The target is UPF0102 protein B5M54_03255, from unclassified Candidatus Aminicenantes.

Target sequence: MPAVTKNTLQEKEDKKSYGHKGELLAVRYLQRKKYDVLETNFRFGRGEIDIIAKDKDTLVFVEVKTRRNEVFGYPEEGVNRQKQKQIKAVARGYLFQKKVKAASIRFDVIAVCYRSPEDYSIHHIPDAF

Starting nanobody, numbered sequentially along the chain: QWQLVESGGGLVQAGGSLRLSCTASGRIFSDDIMGWYRQTAGNEREWVAFILSNRYINYADSVKGRFTISRDNAKNTVYLQMNSLKPEDTAVYYCARYSFDRDTPLDDLYWGQGTPVTVSS

In silico complex, binder last:
């Protein structure tokens, strides 16, 4: 009883912690690649974009995916069609709110796969959708 | 010939309400972002609220809970219901439209002429 309850709370806290850390790792990754990170966790209605950055003249909207890898492999890197539509709607809201002028836009995925809290890999998929 | 026309501004006492309307002389597509900016003297225009659909609406923190944006695509009209008005809401209110369409470079917002709102204490 208490052990099951504690284990469930730890799993919920771990999932939240890995997700938040994954977003921070993705920001640092993009900064090392010379992206200008403009904003994180931008919301439009029910939707959210994890990272908004600029790669030279291109405005880049980034979805960060995290997973604890208890099996070999990377987390699913694809973004389903409904999520893609949500991200694109939120991106248009950002363009409106910021009155952005950019030559182009791009949608990327960054997948963060943890083997442990200190042992992870990052995979950046430019122009993912 | 294509334009956005705002109406409904005026003078109101603090705590009062106003409803702004923005009617397009041309067609508003359901996938356009419509919204409101406001401008006080000596400052840049700042966003107030914008809408894509009932599922995608944003409000500036300063107006959240007091203002409500809605749209009626059949009438080519966007509304801003402003309740519990404060003197700091005094500004010229501009309707704005953003149409993201295809592979073209990003466009600027398309603006109306503005409707003045004055909230007296």
């Amino acid at each position: 009883m208490p052990a099951v309850t504690k284990n469930t709370l730890q799993e919920k806290e771990d999932k939240k912690s890995y997700g938040h850390k994954g977003e921070l790792l993705a920001v640092r990754y993009l900064q090392r690649k010379k992206y200008d990170v403009l904003e994180t966790n931008f919301r439009f209605g029910r939707g959210e974009i994890d990272i908004i950055a600029k790669d030279k003249d291109t405005l880049v909207f980034v979805e960060v995916k995290t997973r604890r890898n208890e099996v070999f492999g990377y987390p699913e890197e694809g973004v389903n069609r409904q999520k893609q539509k949500q991200i694109k709607a939120v991106a248009r809201g950002y363009l409106f709110q910021k009155k952005v002028k950019a030559a182009s836009i791009r949608f990327d995925v960054i997948a963060v796969c943890y083997r442990s809290p200190e042992d992870y890999s990052i995979h950046h998929i430019p122009d993912a959708f | 010939q294509w334009q956005l026309v705002e109406s409904g501004g005026g003078l109101v006492q603090a705590g009062g309400s106003l409803r702004l309307s923005c009617t397009a002389s041309g067609r508003i597509f359901s996938d356009d972002i419509m919204g409101w900016y406001r401008q006080t003297a000596g400052n840049e225009r700042e966003w107030v609220a914008f809408i894509l659909s009932n599922r995608y609406i944003n409000y500036a923190d300063s107006v959240k809970g007091r203002f409500t944006i809605s749209r009626d695509n059949a009438k080519n009209t966007v509304y801003l219901q402003m309740n519990s008005l404060k003197p700091e809401d005094t500004a010229v209110y501009y309707c704005a439209r953003y149409s993201f369409d295809r592979d073209t470079p990003l466009d600027d917002l398309y603006w109306g002429q503005g409707t003045p709102v004055t909230v007296s204490s």

Every structure and binding outcome here is a prediction from a modeled interface, not a measurement.

What would you expect if L52K and L106W were applied to the binder?

Result: Expect much weaker binding. In the parent sequence, Leu52 in CDR2 rests against the target's Phe44 and Ala89, and Leu106 in CDR3 against its Ala102 and Ile105. The candidate has no reliable modeled pose. A charge or a bulky ring may fit these nonpolar sites poorly, but neither mutation can be blamed alone.

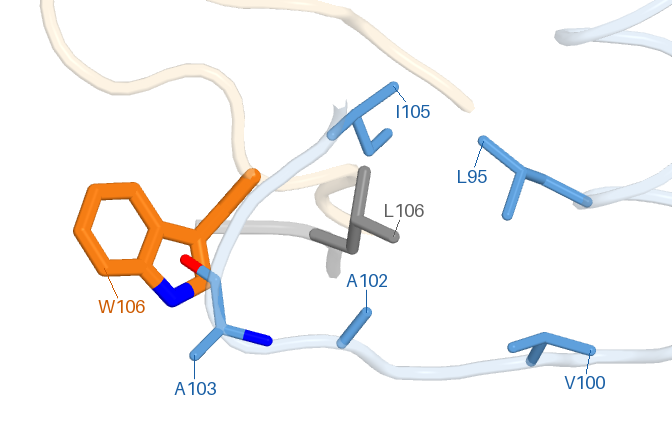
L106W near target Ala102 and Ile105, with the old side chain gray, the new one orange and target residues blue. In every panel, a dashed line is a polar contact in that particular model; the text goes by what most predictions agree on, which may be fewer bonds.

Would you keep the F50W and P105L candidate or drop it?

Result: Drop it; predicted binding suffers badly, and the binder cannot be placed with confidence. Its Phe50 sits among target Phe44, Gly93, Phe96 and Gln97, whereas its Pro105 makes no lasting contact. Crowding by the larger tryptophan is the likelier cause, though the loop may also change shape.

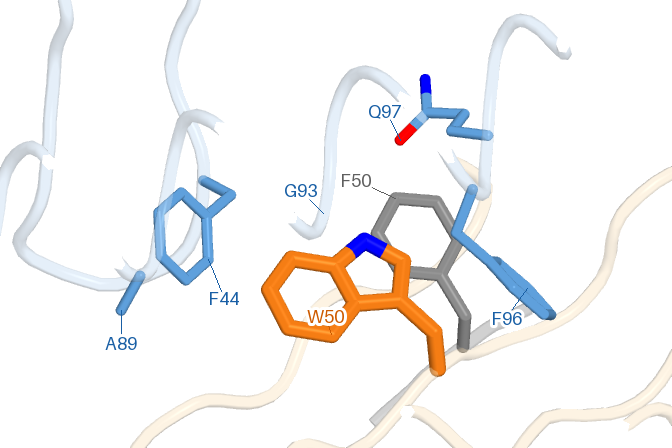
F50W among target Phe44, Gly93, Phe96 and Gln97.

How do L106I and D108Q look for binding?

Result: Poor; predicted binding deteriorates. The binder's Asp108 forms a salt bridge with target Lys101, while neutral Gln108 finds no stable partner. The pose also changes, putting Ile106 against target Glu118 and Asp119 instead of Ala102 and Ile105.

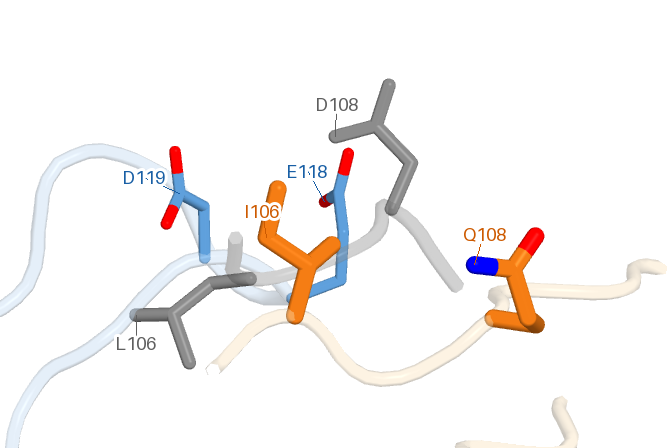
L106I and D108Q with target Glu118 and Asp119, the old binder overlaid on the new pose.

Which direction does binding move with R102F?

Result: Upward, in the model. Arg102 in CDR3 has no consistent contact, but Phe102 nestles against target Lys88, Ala91, Arg92, Leu95, Ile105 and Phe107. An aromatic ring plausibly suits this hydrophobic patch, whose positive rim would be unwelcoming to arginine. R102F enters the parent sequence.

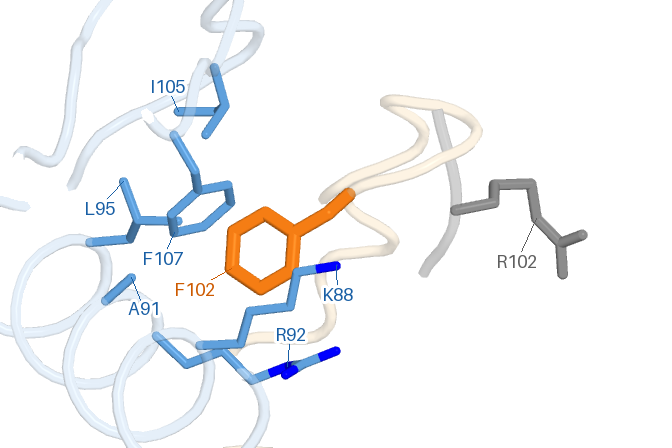
R102F with target Lys88, Arg92, Leu95, Ile105 and Phe107, the old binder overlaid on the new pose.

Do D31A and N58I weaken or strengthen binding?

Result: They weaken it sharply in the prediction, leaving no dependable pose. In the parent sequence, Asp31 in CDR1 forms a salt bridge with target Arg92, and Asn58 in CDR2 hydrogen-bonds to the target backbone at Arg43 and Gly45. Neither nonpolar replacement can supply those bonds, so either loss could matter.

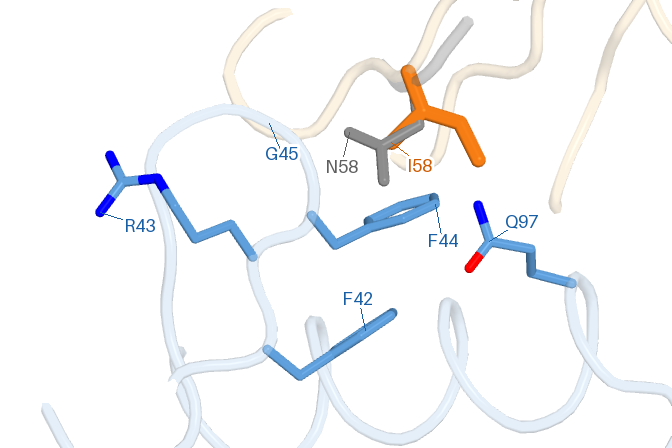
N58I beside target Arg43, Phe44 and Gly45.

What would you expect from I33V?

Result: Expect stronger binding, probably. One carbon shorter, this CDR1 side chain still meets target Arg92 and Phe96 but no longer reaches Phe44. Elsewhere, binder Asp31, Leu106 and Asp108 gain packing contacts, while Asp107 loses contacts. The smaller residue may let the interface settle more comfortably. I33V is carried forward.

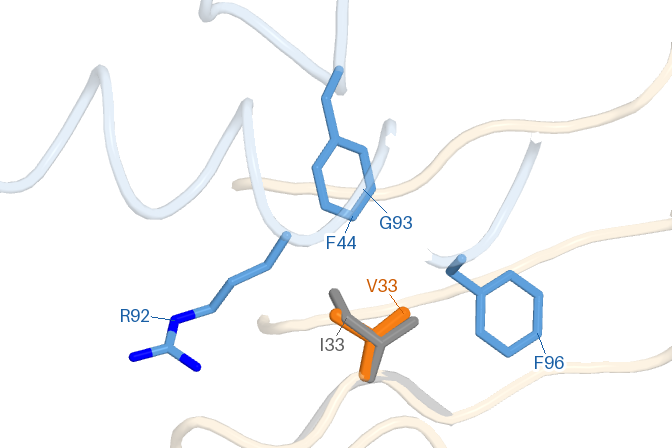
I33V beside target Phe44, Arg92 and Phe96.

Would you keep or drop the candidate with R55D and L109F?

Result: Drop it; modeled binding suffers. Binder Asp55 touches target Arg46 but lacks the backbone hydrogen bond Arg55 makes there, and binder Asn58 trades its backbone bonds for one to target Gln97. Phe109 meets target Phe96 and Lys99 as leucine does. The disturbance in CDR2 may explain the decline, whichever mutation causes it.

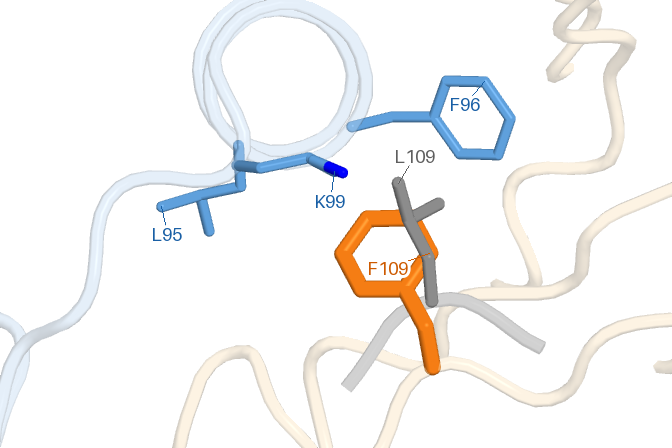
L109F near target Leu95, Phe96 and Lys99.

How do F100W and F102D look for binding?

Result: Unremarkable, with predicted binding about unchanged. Binder Asp102 gives up the hydrophobic patch that Phe102 covers. Trp100, however, keeps its predecessor's contacts with target Leu95 and Ile105 and extends to Arg92 and Phe107. The larger ring may make up for the missing one.

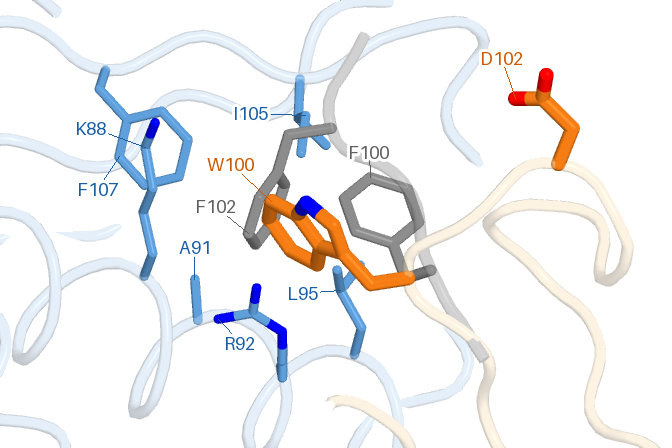
F100W and F102D with target Arg92, Leu95, Ile105 and Phe107.

Which direction does binding move with N58V and L106I?

Result: Steeply downward, by prediction. Binder Val58 still leans on target Phe44, but its side chain cannot hydrogen-bond to the neighboring backbone. Binder Ile106 loses leucine's contacts with target Ala103 and Ile105. Both CDR2 and CDR3 give something up, so the cost may be shared.

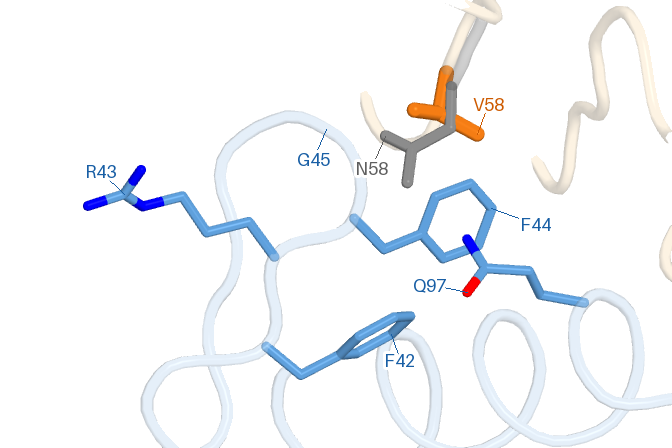
N58V beside target Arg43, Phe44 and Gly45.

Does F100L weaken or strengthen binding?

Result: Neither; computed binding is about steady. Binder Leu100 touches target Arg92 in place of Leu95 and Ile105. This position seems to accept different hydrophobic side chains, but the parent sequence keeps Phe100.

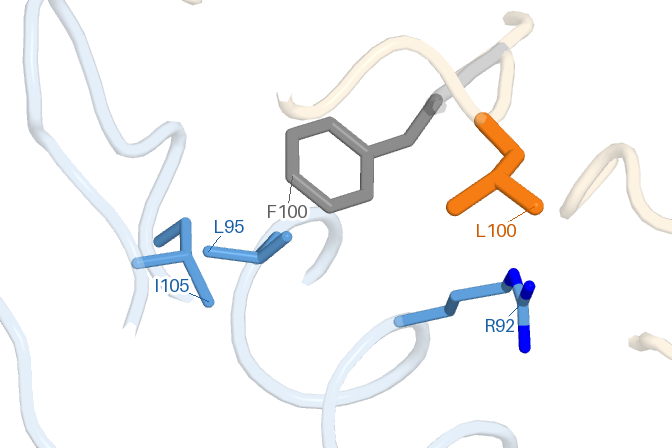
F100L near target Arg92, Leu95 and Ile105.

What would you expect if P105G were applied?

Result: Expect roughly unchanged binding. Binder Pro105 only grazes target Ala103, and glycine makes no stable contact. Binder Asp107 gains a salt bridge to target Lys101, perhaps offsetting contacts lost by Tyr98, Phe102 and Leu106 in CDR3. The parent sequence stays as it is.

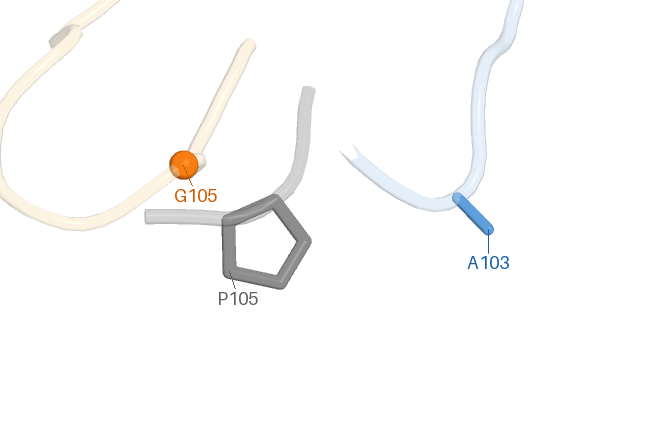
P105G beside target Ala103.

Would you keep the L52W candidate or drop it?

Result: Drop it; predicted binding falls severely, and no trustworthy pose emerges. The binder's Leu52 fits against target Phe44 on a strand and Ala89 on a helix. That space is probably too tight for tryptophan's double ring.

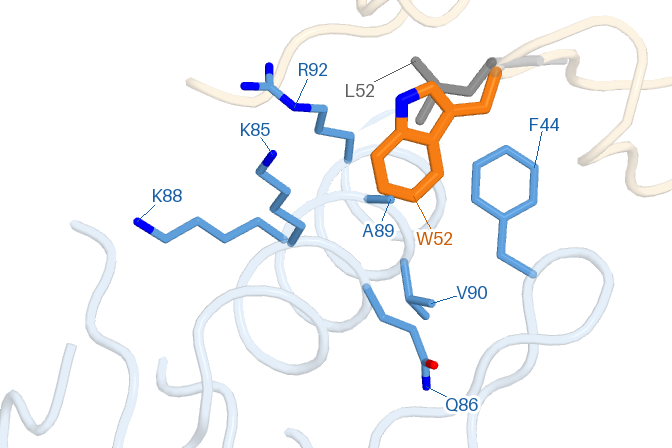
L52W near target Phe44 and Ala89, the candidate overlaid on the earlier design's pose.

How does Y56Q look for binding?

Result: Very poor; the model predicts a large loss and gives no convincing pose. Tyr56 in CDR2 also lies against target Phe44 and Ala89. Flexible, polar glutamine likely cannot replace the broad packing face of the ring.

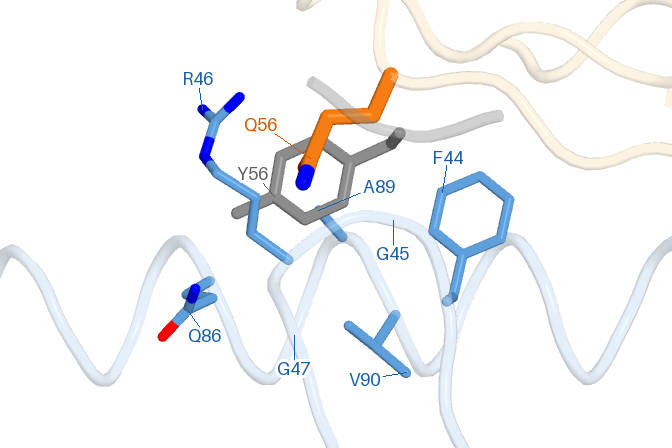
Y56Q among target Phe44, Gln86, Ala89 and Val90.

Which direction does binding move with I51L?

Result: Nowhere much; the prediction stays flat. Either side chain at binder position 51 merely brushes target Phe44, so the swap probably has little to disturb. Ile51 is retained.

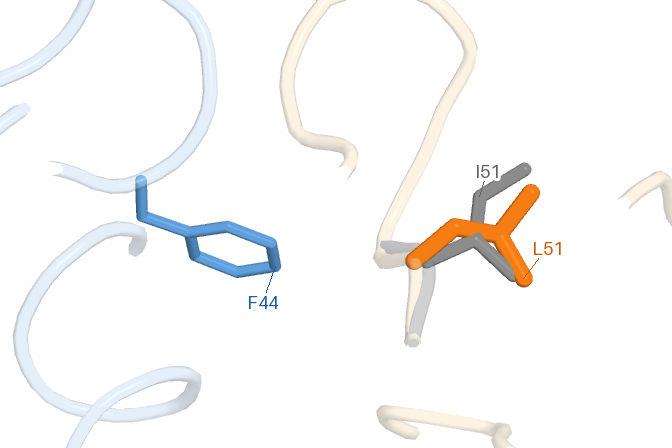
I51L beside target Phe44.

Do R55N and Y98F weaken or strengthen binding?

Result: They weaken it, in the model. Binder Asn55 preserves the backbone bond to target Arg46. Binder Phe98 still contacts target Leu95 and Phe96 but lacks the hydroxyl that bonds to the Val100 backbone. That loss is a plausible cause, though it is not isolated, and binder Asp108 also stops packing against target Lys101.

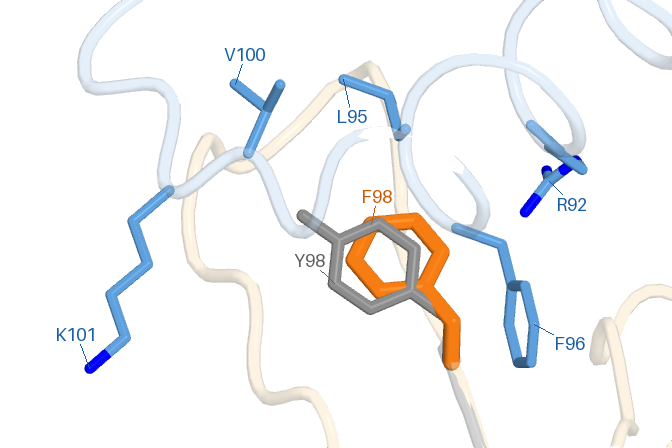
Y98F with target Leu95, Phe96 and Val100.

What would you expect from N58D?

Result: Expect weaker binding, likely. Binder Asp58 stays against target Phe44 but loses the hydrogen bonds to the Arg43 and Gly45 backbone. Aspartate has nearly asparagine's shape, yet its charged side chain cannot donate a hydrogen bond, which suggests that the amide itself matters.

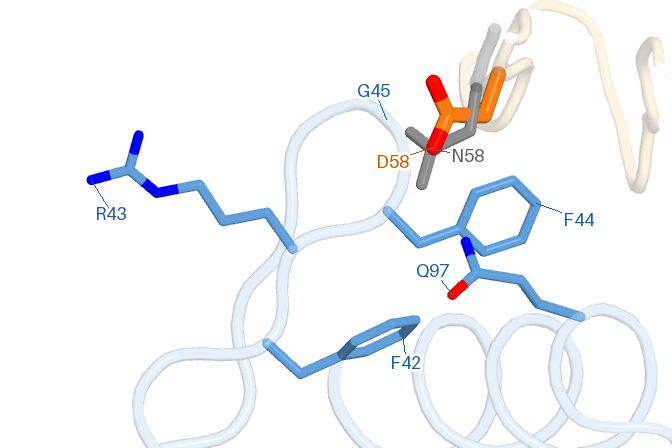
N58D beside target Arg43, Phe44 and Gly45.

Would you keep or drop the candidate with P105G and D107S?

Result: Keep it; predicted binding improves. Where binder Asp107 only skims target Val100 and Lys101, Ser107 hydrogen-bonds to the backbone of both. Gly105, which has the backbone NH that proline lacks, now bonds to the backbone of target Ala103. Since P105G alone changes little, the gain appears to need serine, perhaps helped by glycine's flexibility. Both mutations are carried forward.

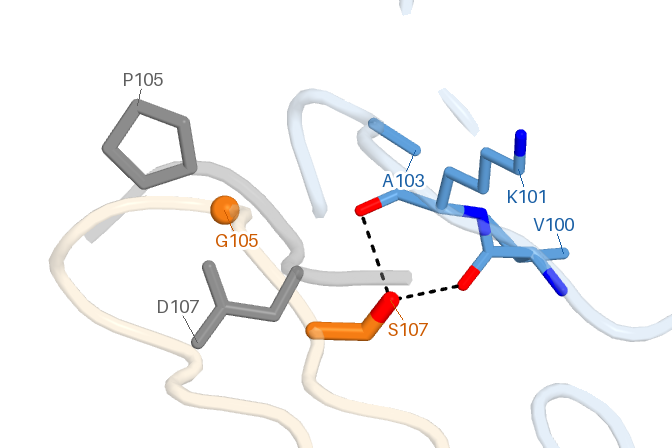
P105G and D107S with target Val100, Lys101 and Ala103.

The best candidate in the series combines I33V, R102F, P105G and D107S, and its predicted binding is far better than that of the starting nanobody.

Final sequence: QWQLVESGGGLVQAGGSLRLSCTASGRIFSDDVMGWYRQTAGNEREWVAFILSNRYINYADSVKGRFTISRDNAKNTVYLQMNSLKPEDTAVYYCARYSFDFDTGLSDLYWGQGTPVTVSS

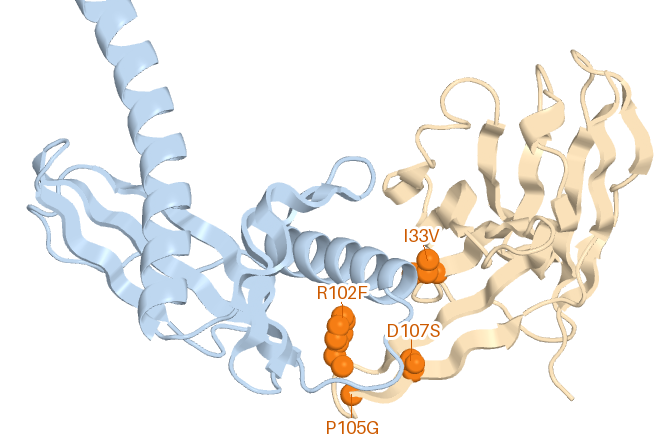
The whole final complex, with the target pale blue, the binder pale orange and side chains that differ from the start as orange spheres.

So what does this target want from a binder? The predictions favor closely fitted hydrophobic side chains over its Phe44 and the helix face bearing Ala89, Gly93 and Phe96. On the binder, that means a small Val33, aromatic Phe50 and Tyr56, and a medium-sized Leu52. They also favor an aromatic ring reaching the patch around target Leu95, Ile105 and Phe107, supplied here by Phe102, while binder position 100 is more forgiving.

Around this core, the predictions favor hydrogen bonds to the target backbone, from the binder's Asn58 amide, its Ser107 paired with Gly105, and probably its Tyr98 hydroxyl. Binder Asp31, which pairs with target Arg92, and binder Leu106 seem prudent to retain, although both are only changed alongside other residues. The models argue against tryptophan at binder position 52 and probably 50, against trading the ring at 56 for glutamine, and against replacing the amide at 58, even with an acid of similar shape.